Fitting a nanobody to ArdA

One aspartate stood out on the antirestriction protein ArdA from Corynebacterium cystitidis. It sat just past the end of a strand, and the starting nanobody gathered the polar side chains of its second binding loop, CDR2, around it. All structures and binding outcomes here were computed, and none came from an assay.

Target: MTWELMAFDPAAVPCSTYEDVAEWKNRAMHDPSYRGEESERANNFYLDLSEKFPAFNPDEADEEELDAMIEASDEVLLYDDLFVDYVADADYVYGWFGYGLAEKVEAFAREKAKELGLAYFDVNECTITMPDGSVLKK

Starting nanobody: QVQLQESGGGLVQPGGSLRLSCAASGDVLGIHQYGWYRQSPGKQRELVATINFHGSTVHVYSVKGRFTISRENAKNAWYLQMNSLKPEDTGVYYCHARRFFAAGSWGQGTQVTVSS

The predicted pose of the binder on its target:
């Protein structure tokens, strides 16, 4: 299991209620015909987040790569705690993270989303924090 | 399994151009994200550019305006057009593909060297 987040541009997404966003998320993630409006803010979020937390699959790494990642973290992490992956689209970024990274990723991602004027969807808690600080809940 | 094969690397002078190609075979249905990464000696593998199954692209800051990722859906292939190459672009370039909720697949890498 991974810890998951989504940041999206609220100007381009129907986001009056939690259910509006949840229905949009299902289309955005699974519908091959989905076409979002390009968001420089969403693109910048992806670039900044993925620079700090590069995509990494420990199942595909050799022992030397794993040792380097563990040393770079300055922590003792479990093997699966290092997993990182993304989907970046025109108006959103979706991320999957190992649970050992979740606290650091969440802190960085929430601040970055606020800085860039994006909405932050906490997929685990089923909450959406809008750029003005208001929260949509299930 | 998805198998990926890069081609198009080589030695080029600063300011030159190269076009990298990645061909995917095997279980290619359901790929949602296609990418190019690079690794310089002594550094971690880093993102260069992505294109998703909708055709939306993202390029890292250091290559924006110089590199362009593109995809040919019918051929299960994607490309990296690299213009205005700099010595800093030297490295091994890997293509990458991911299906939802699965480990990604990597190519074996193709060397790009930018030197006088």
């Amino acid at each position: 299991m991974t810890w998951e987040l989504m940041a999206f541009d609220p100007a381009a997404v129907p986001c009056s209620t939690y259910e509006d966003v949840a229905e949009w998320k299902n289309r955005a993630m699974h519908d091959p015909s989905y076409r979002g409006e390009e968001s420089e803010r969403a693109n910048n979020f992806y670039l900044d987040l993925s620079e700090k937390f590069p995509a990494f699959n420990p199942d595909e790494a050799d022992e030397e790569e794993l040792d380097a990642m563990i040393e770079a973290s300055d922590e003792v992490l479990l093997y699966d705690d290092l997993f990182v992956d993304y989907v970046a689209d025109a108006d959103y970024v979706y991320g999957w993270f190992g649970y050992g990274l979740a606290e650091k990723v969440e802190a960085f991602a929430r601040e970055k989303a606020k800085e860039l004027g994006l909405a932050y969807f906490d997929v685990n808690e089923c909450t959406i924090t809008m750029p003005d600080g208001s929260v949509l809940k299930k | 399994q998805v198998q990926l094969q890069e081609s198009g690397g080589g030695l080029v002078q600063p300011g030159g151009s190269l076009r990298l190609s990645c061909a995917a075979s095997g279980d290619v249905l359901g790929i949602h994200q296609y990418g190019w990464y690079r690794q310089s000696p002594g550094k971690q593998r880093e993102l260069v550019a992505t294109i998703n199954f909708h055709g939306s692209t993202v390029h890292v800051y250091s290559v924006k305006g110089r590199f362009t990722i593109s995809r040919e859906n019918a051929k299960n292939a994607w490309y990296l057009q690299m213009n205005s190459l700099k010595p800093e672009d030297t490295g091994v370039y890997y293509c990458h593909a991911r299906r939802f909720f699965a480990a990604g697949s990597w190519g074996q890498g193709t060397q790009v060297t930018v030197s006088s």

With each chain numbered sequentially, that aspartate was the target's Asp89. Nearby, CDR1 hydrogen-bonded to the strand's backbone, CDR3 reached ArdA's Asp85 and Trp96, and the framework leaned on a target helix.

Step 1. The binder carrying glutamine in place of Asn52 (CDR2) and asparagine in place of Ser105 (CDR3) showed a large loss of predicted affinity against the start. Asn52 had hydrogen-bonded to the target's Asp89 and Ala88 backbone, while Ser105 only grazed ArdA's Glu60. No reliable complex emerged. The longer glutamine may have fitted poorly, but it was not tested alone.

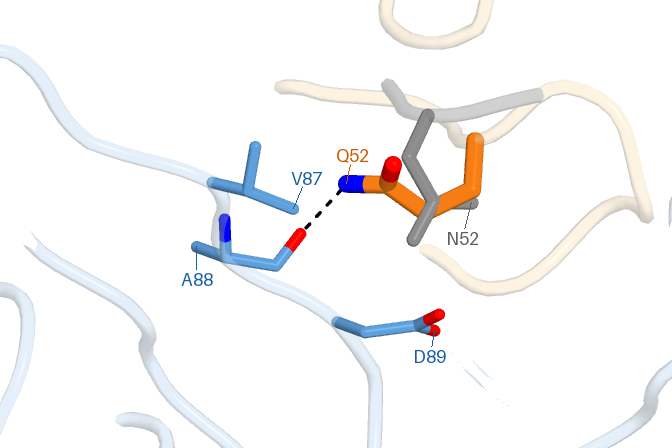
Glutamine in place of Asn52 beside target Val87, Ala88 and Asp89, with the old side chain gray, the new orange and target residues blue. Throughout, dashed lines are the polar contacts of just the one model drawn; the text counts only contacts that most of the models share.

Step 2. Proline in place of Ala103 (CDR3) was predicted to make a better binder, which became the working design. Alanine had brushed the target's Asn57 and Glu60, and proline brushed its Asp85. Such light contacts explained little, though proline may have usefully stiffened the loop.

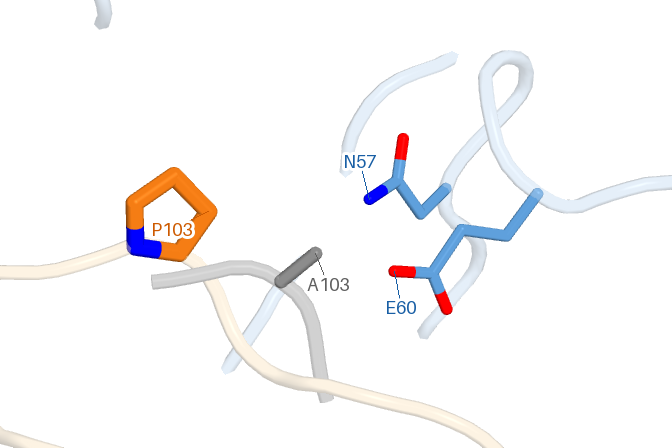
Proline in place of Ala103, with target Asn57 and Glu60.

Step 3. With proline in place of Phe100 (CDR3), predicted binding worsened. The aromatic ring had rested against the target's Met29, Val87, Tyr94 and Trp96. Proline only skimmed Met29 and Trp96, and was probably too small to cover this hydrophobic patch.

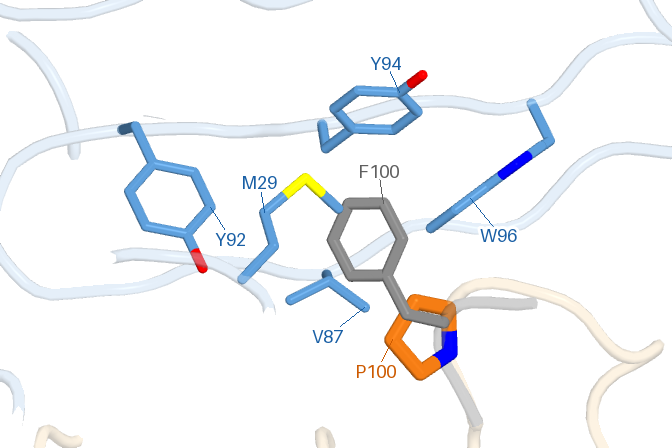
Proline in place of Phe100, with target Met29, Val87, Tyr94 and Trp96.

Step 4. A variant with aspartate in place of Val58 and tyrosine in place of both His59 (CDR2) and Gly104 (CDR3) was modelled as a badly compromised binder, with no dependable placement. Val58 had lain against the target's Tyr46 and Leu47, His59 had grazed that leucine, and Gly104's backbone had hydrogen-bonded to ArdA's Asp85. A charge against the greasy helix face was one possible cause.

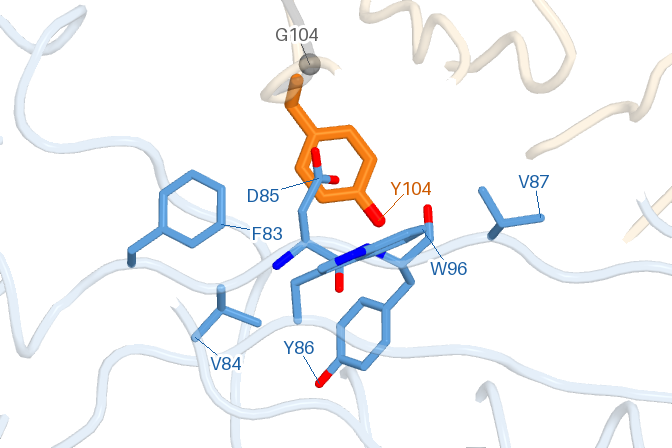
Tyrosine in place of Gly104, with target Phe83, Asp85 and Trp96.

Step 5. After phenylalanine went in place of His54 (CDR2), predicted binding was sharply reduced. Histidine had nestled against the target's Pro32 and Tyr34, hydrogen-bonding to its Asp89 and Asp31 backbone. The variant found no convincing fit, suggesting that a ring without histidine's polar nitrogens was not enough.

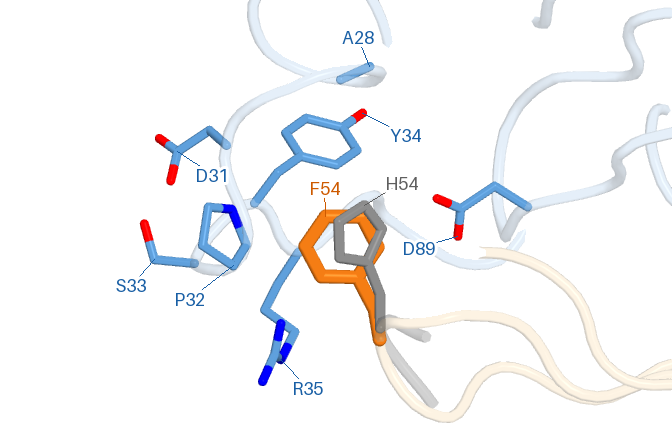
Phenylalanine in place of His54, with target Asp31, Pro32, Tyr34 and Asp89.

Step 6. Asparagine in place of Gln33 (CDR1) and tryptophan in place of Phe53 (CDR2) made the predicted interaction stronger, and both were kept. Gln33 had hydrogen-bonded to the target's backbone at Tyr86 and Ala88, whereas asparagine made no lasting contact. The ring at 53 moved from ArdA's Pro32 to Met29 as the binder shifted, and the binder's His32 gained a hydrogen bond to target Asp85.

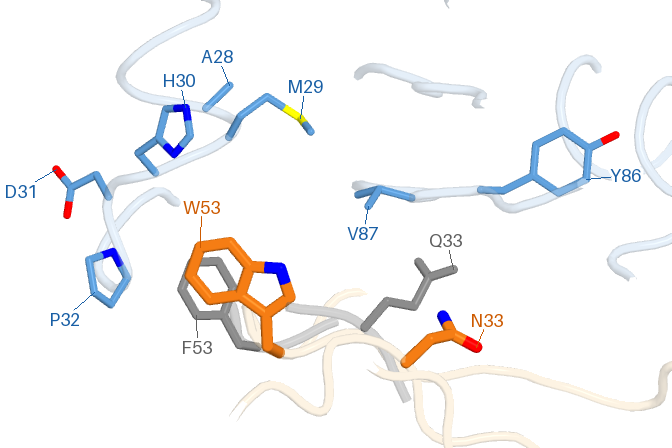
Tryptophan in place of Phe53 and asparagine in place of Gln33, with target Met29, Pro32 and Tyr86.

Step 7. Compared with the working design, the binder carrying valine in place of both His54 and Pro103 lost much of its predicted affinity. His54 had gripped the target's Asp89 and the loop from Asp31 to Arg35, while Pro103 touched ArdA's Asp59. The variant could not be placed reliably, perhaps because valine's side chain offered no hydrogen bonds.

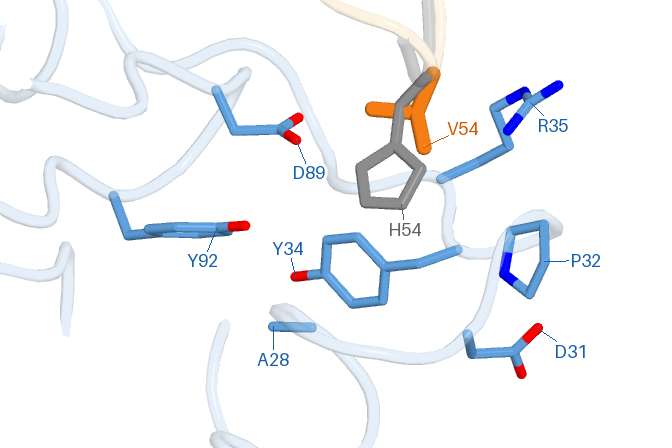
Valine in place of His54, with target Asp31, Arg35 and Asp89.

Step 8. Valine in place of His54 with arginine in place of Ser56 (CDR2) was predicted to make a far inferior binder. Both original side chains had hydrogen-bonded to the target's Asp89. No trustworthy complex formed, so arginine's positive charge apparently could not compensate.

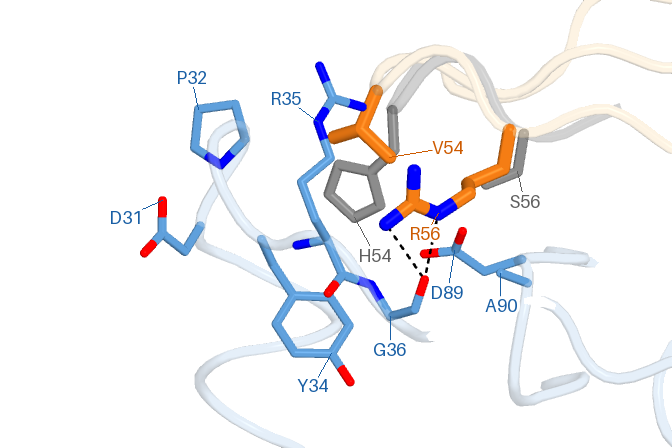
Valine in place of His54 and arginine in place of Ser56, with target Tyr34, Asp89 and Ala90.

Step 9. With phenylalanine back in place of Trp53, predicted binding improved, and the reversal was kept. The smaller ring met the target's Val87 instead of Met29. The working design now differed from that of step 2 only by Asn33, which pointed to asparagine as the useful half of step 6.

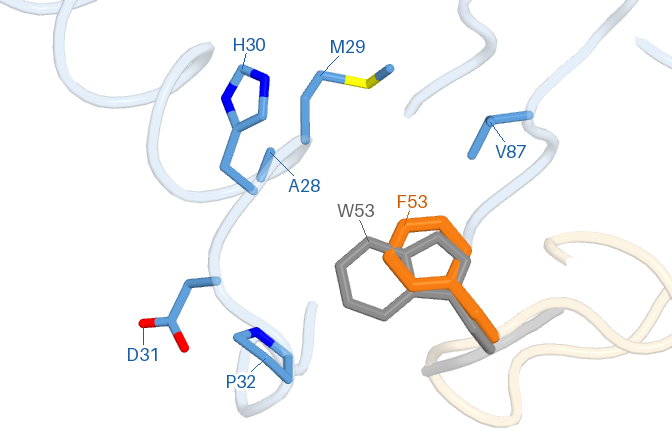
Phenylalanine in place of Trp53, with target Met29, Pro32 and Val87.

Step 10. The variant with tryptophan in place of Phe53 and proline in place of Phe100 was modelled as a poorer binder. In a shifted pose, tryptophan left the target's Val87 to lie along Met29 through Pro32. Proline reached ArdA's Met29 but gave up Val87 and Trp96, probably the costlier change.

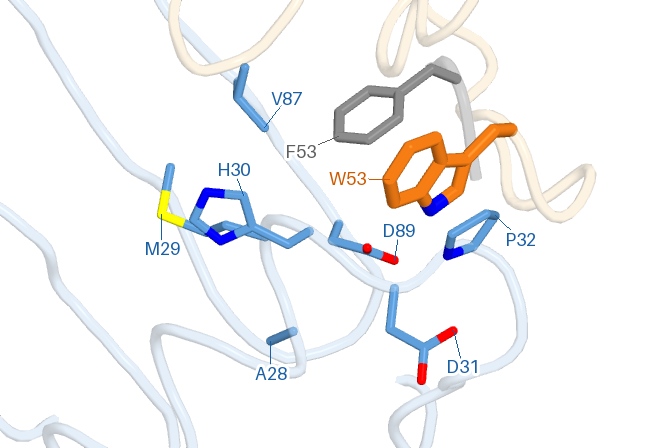
Tryptophan in place of Phe53, with target Met29 through Pro32 and Val87.

Step 11. After proline alone went in place of Phe100, predicted binding fell steeply. Again the binder shifted, trading the target's Val87 and Trp96 for Met29 at this position. The milder loss in step 10 suggested that Trp53 had cushioned the damage.

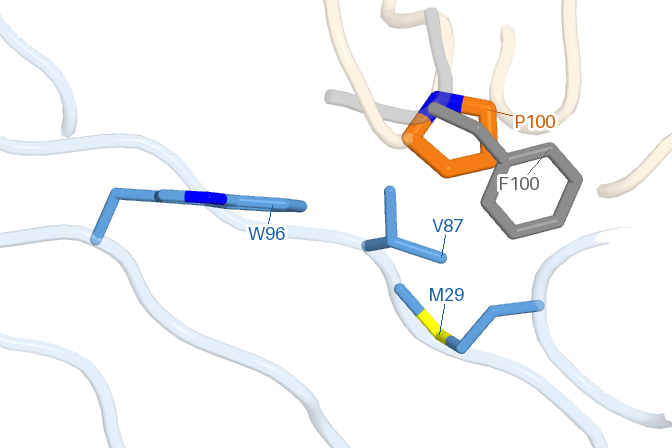
Proline in place of Phe100, with target Met29, Val87 and Trp96.

Step 12. Serine in place of Asn52, tryptophan in place of Phe53 and aspartate in place of Phe101 (CDR3) strengthened the predicted interaction. Serine still hydrogen-bonded to the target's Asp89, tryptophan left its Val87 for Met29 through Pro32, and position 101 let go of its Trp96. As the binder shifted, Asn33 took over Asn52's bond to ArdA's Ala88 backbone. All three substitutions entered the working design, their separate contributions unresolved.

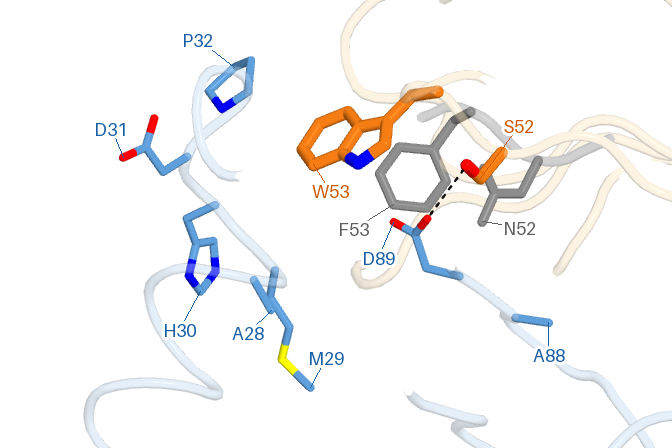
Tryptophan in place of Phe53 and serine in place of Asn52, with target Met29, Pro32, Ala88 and Asp89.

Step 13. The binder carrying leucine in place of Gly104 showed essentially unchanged predicted affinity, so glycine stayed. A backbone hydrogen bond to the target's Asp85 gave way to packing against its Asn57, Phe83 and Asp85, apparently an even trade.

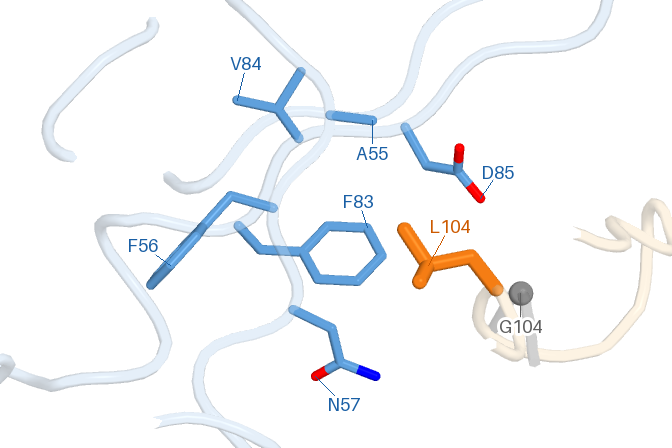
Leucine in place of Gly104, with target Asn57, Phe83 and Asp85.

Step 14. Alanine in place of Ser56 and histidine in place of Arg98 (CDR3) were predicted to leave the binder inferior to the working design. Both still touched the target, but serine's hydrogen bond to its Glu38 and arginine's salt bridge to its Asp85 were gone. Either loss could have mattered on this acidic surface.

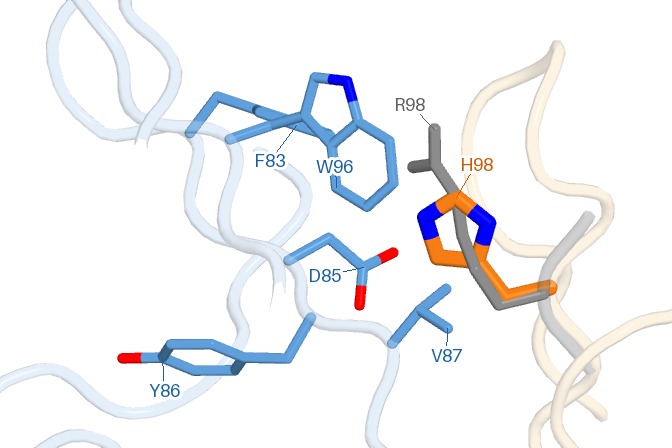
Histidine in place of Arg98, with target Asp85, Val87 and Trp96.

Step 15. With aspartate in place of Gly104, predicted binding worsened greatly, leaving no credible arrangement. Glycine's backbone had bonded to the target's Asp85. Since leucine was tolerated here, repulsion between the acids seemed likelier than crowding.

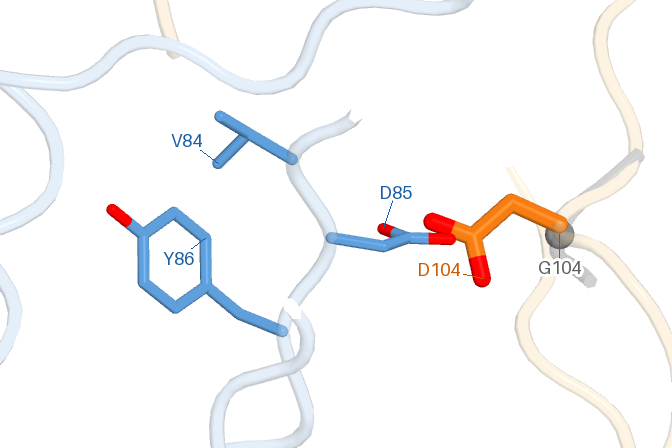
Aspartate in place of Gly104, with target Val84, Asp85 and Tyr86.

Step 16. A variant with asparagine in place of His32 (CDR1) and arginine in place of Ser52 was modelled as severely compromised, its position uncertain. His32 had touched the target's Val87 and hydrogen-bonded to its Tyr92 and Ala28 backbone, while Ser52 held ArdA's Asp89. Arginine may have been too long, echoing step 1, though losing histidine could also explain it.

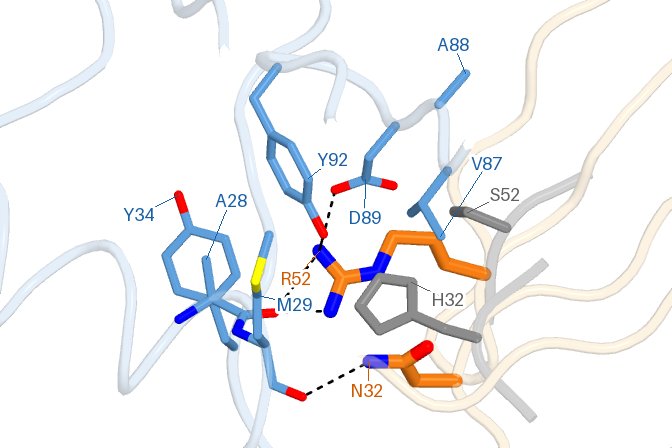
Arginine in place of Ser52 and asparagine in place of His32, with target Ala28, Asp89 and Tyr92.

Step 17. With tryptophan in place of His32, lysine in place of Ser56 and arginine in place of His96 (CDR3), predicted binding was much reduced. Lysine and arginine turned hydrogen bonds with the target's Glu38 and Asp85 into salt bridges, while tryptophan gained its Met29 and lost the bond to its Ala28. These mostly attractive contacts did not explain the drop.

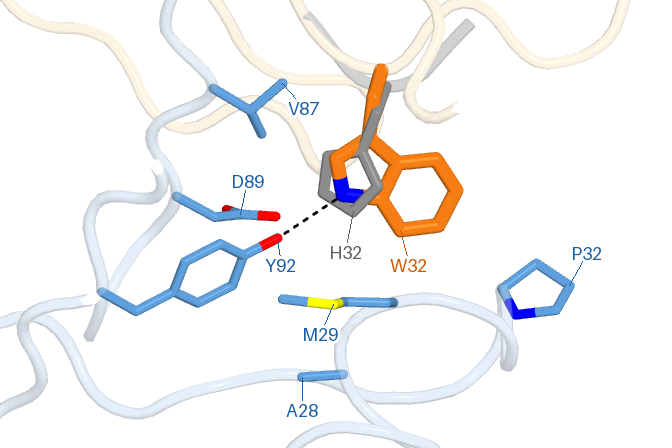
Tryptophan in place of His32, with target Ala28, Met29, Val87 and Tyr92.

Step 18. Aspartate in place of Asn33 and tyrosine in place of Phe100 made the predicted interaction far weaker, with no well-defined complex. Asn33 had bonded to the target's Ala88 backbone, and Phe100 had filled the hydrophobic patch. Either the new charge or the added hydroxyl may have been costly to bury.

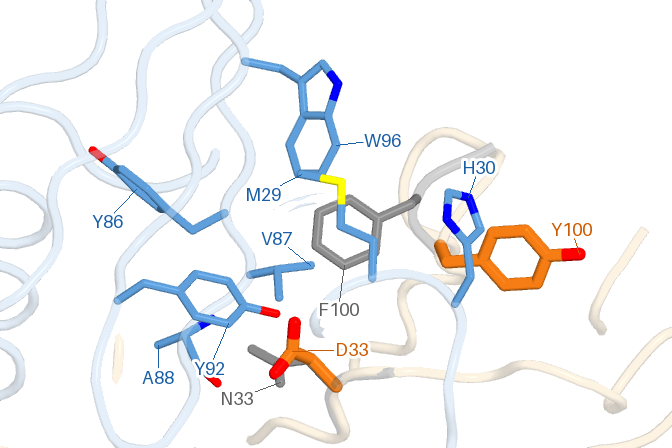
Tyrosine in place of Phe100 and aspartate in place of Asn33, with target Met29, Ala88 and Trp96.

The best design came from step 12 and was predicted to bind far better than the start. It carried the new residues Asn33, Ser52, Trp53, Asp101 and Pro103.

Final nanobody: QVQLQESGGGLVQPGGSLRLSCAASGDVLGIHNYGWYRQSPGKQRELVATISWHGSTVHVYSVKGRFTISRENAKNAWYLQMNSLKPEDTGVYYCHARRFDAPGSWGQGTQVTVSS

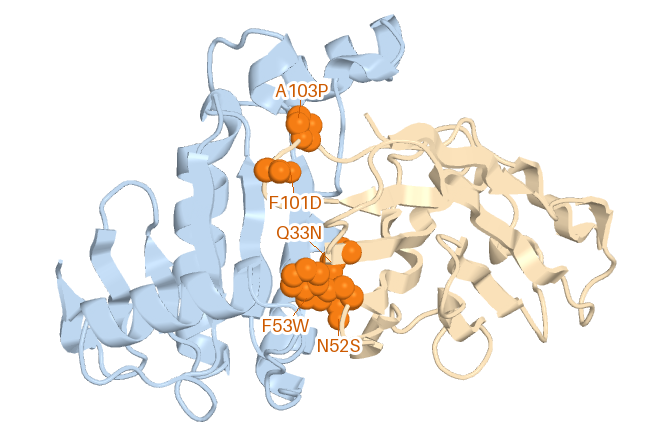
The final complex, with ArdA pale blue, the nanobody pale orange and side chains that differ from the start as orange spheres.

The predictions favored histidine at binder position 54 and small polar side chains at 52 and 56, around the target's Asp89 and Glu38. They favored phenylalanine at 100 over ArdA's Met29, Val87, Tyr92, Tyr94 and Trp96, and asparagine at 33 beside the strand. The binder's His96, Arg98 and Gly104 backbone held the target's Asp85, while its Val58 and framework covered the helix. The better ring at 53 seemed to depend on its neighbors, and proline helped at 103.

The clearest things to avoid were phenylalanine at 54, proline at 100 and aspartate at 104, each predicted to hurt on its own. Acidic as the site was, every variant that added arginine or lysine was also predicted to bind far worse, although those substitutions always came with others.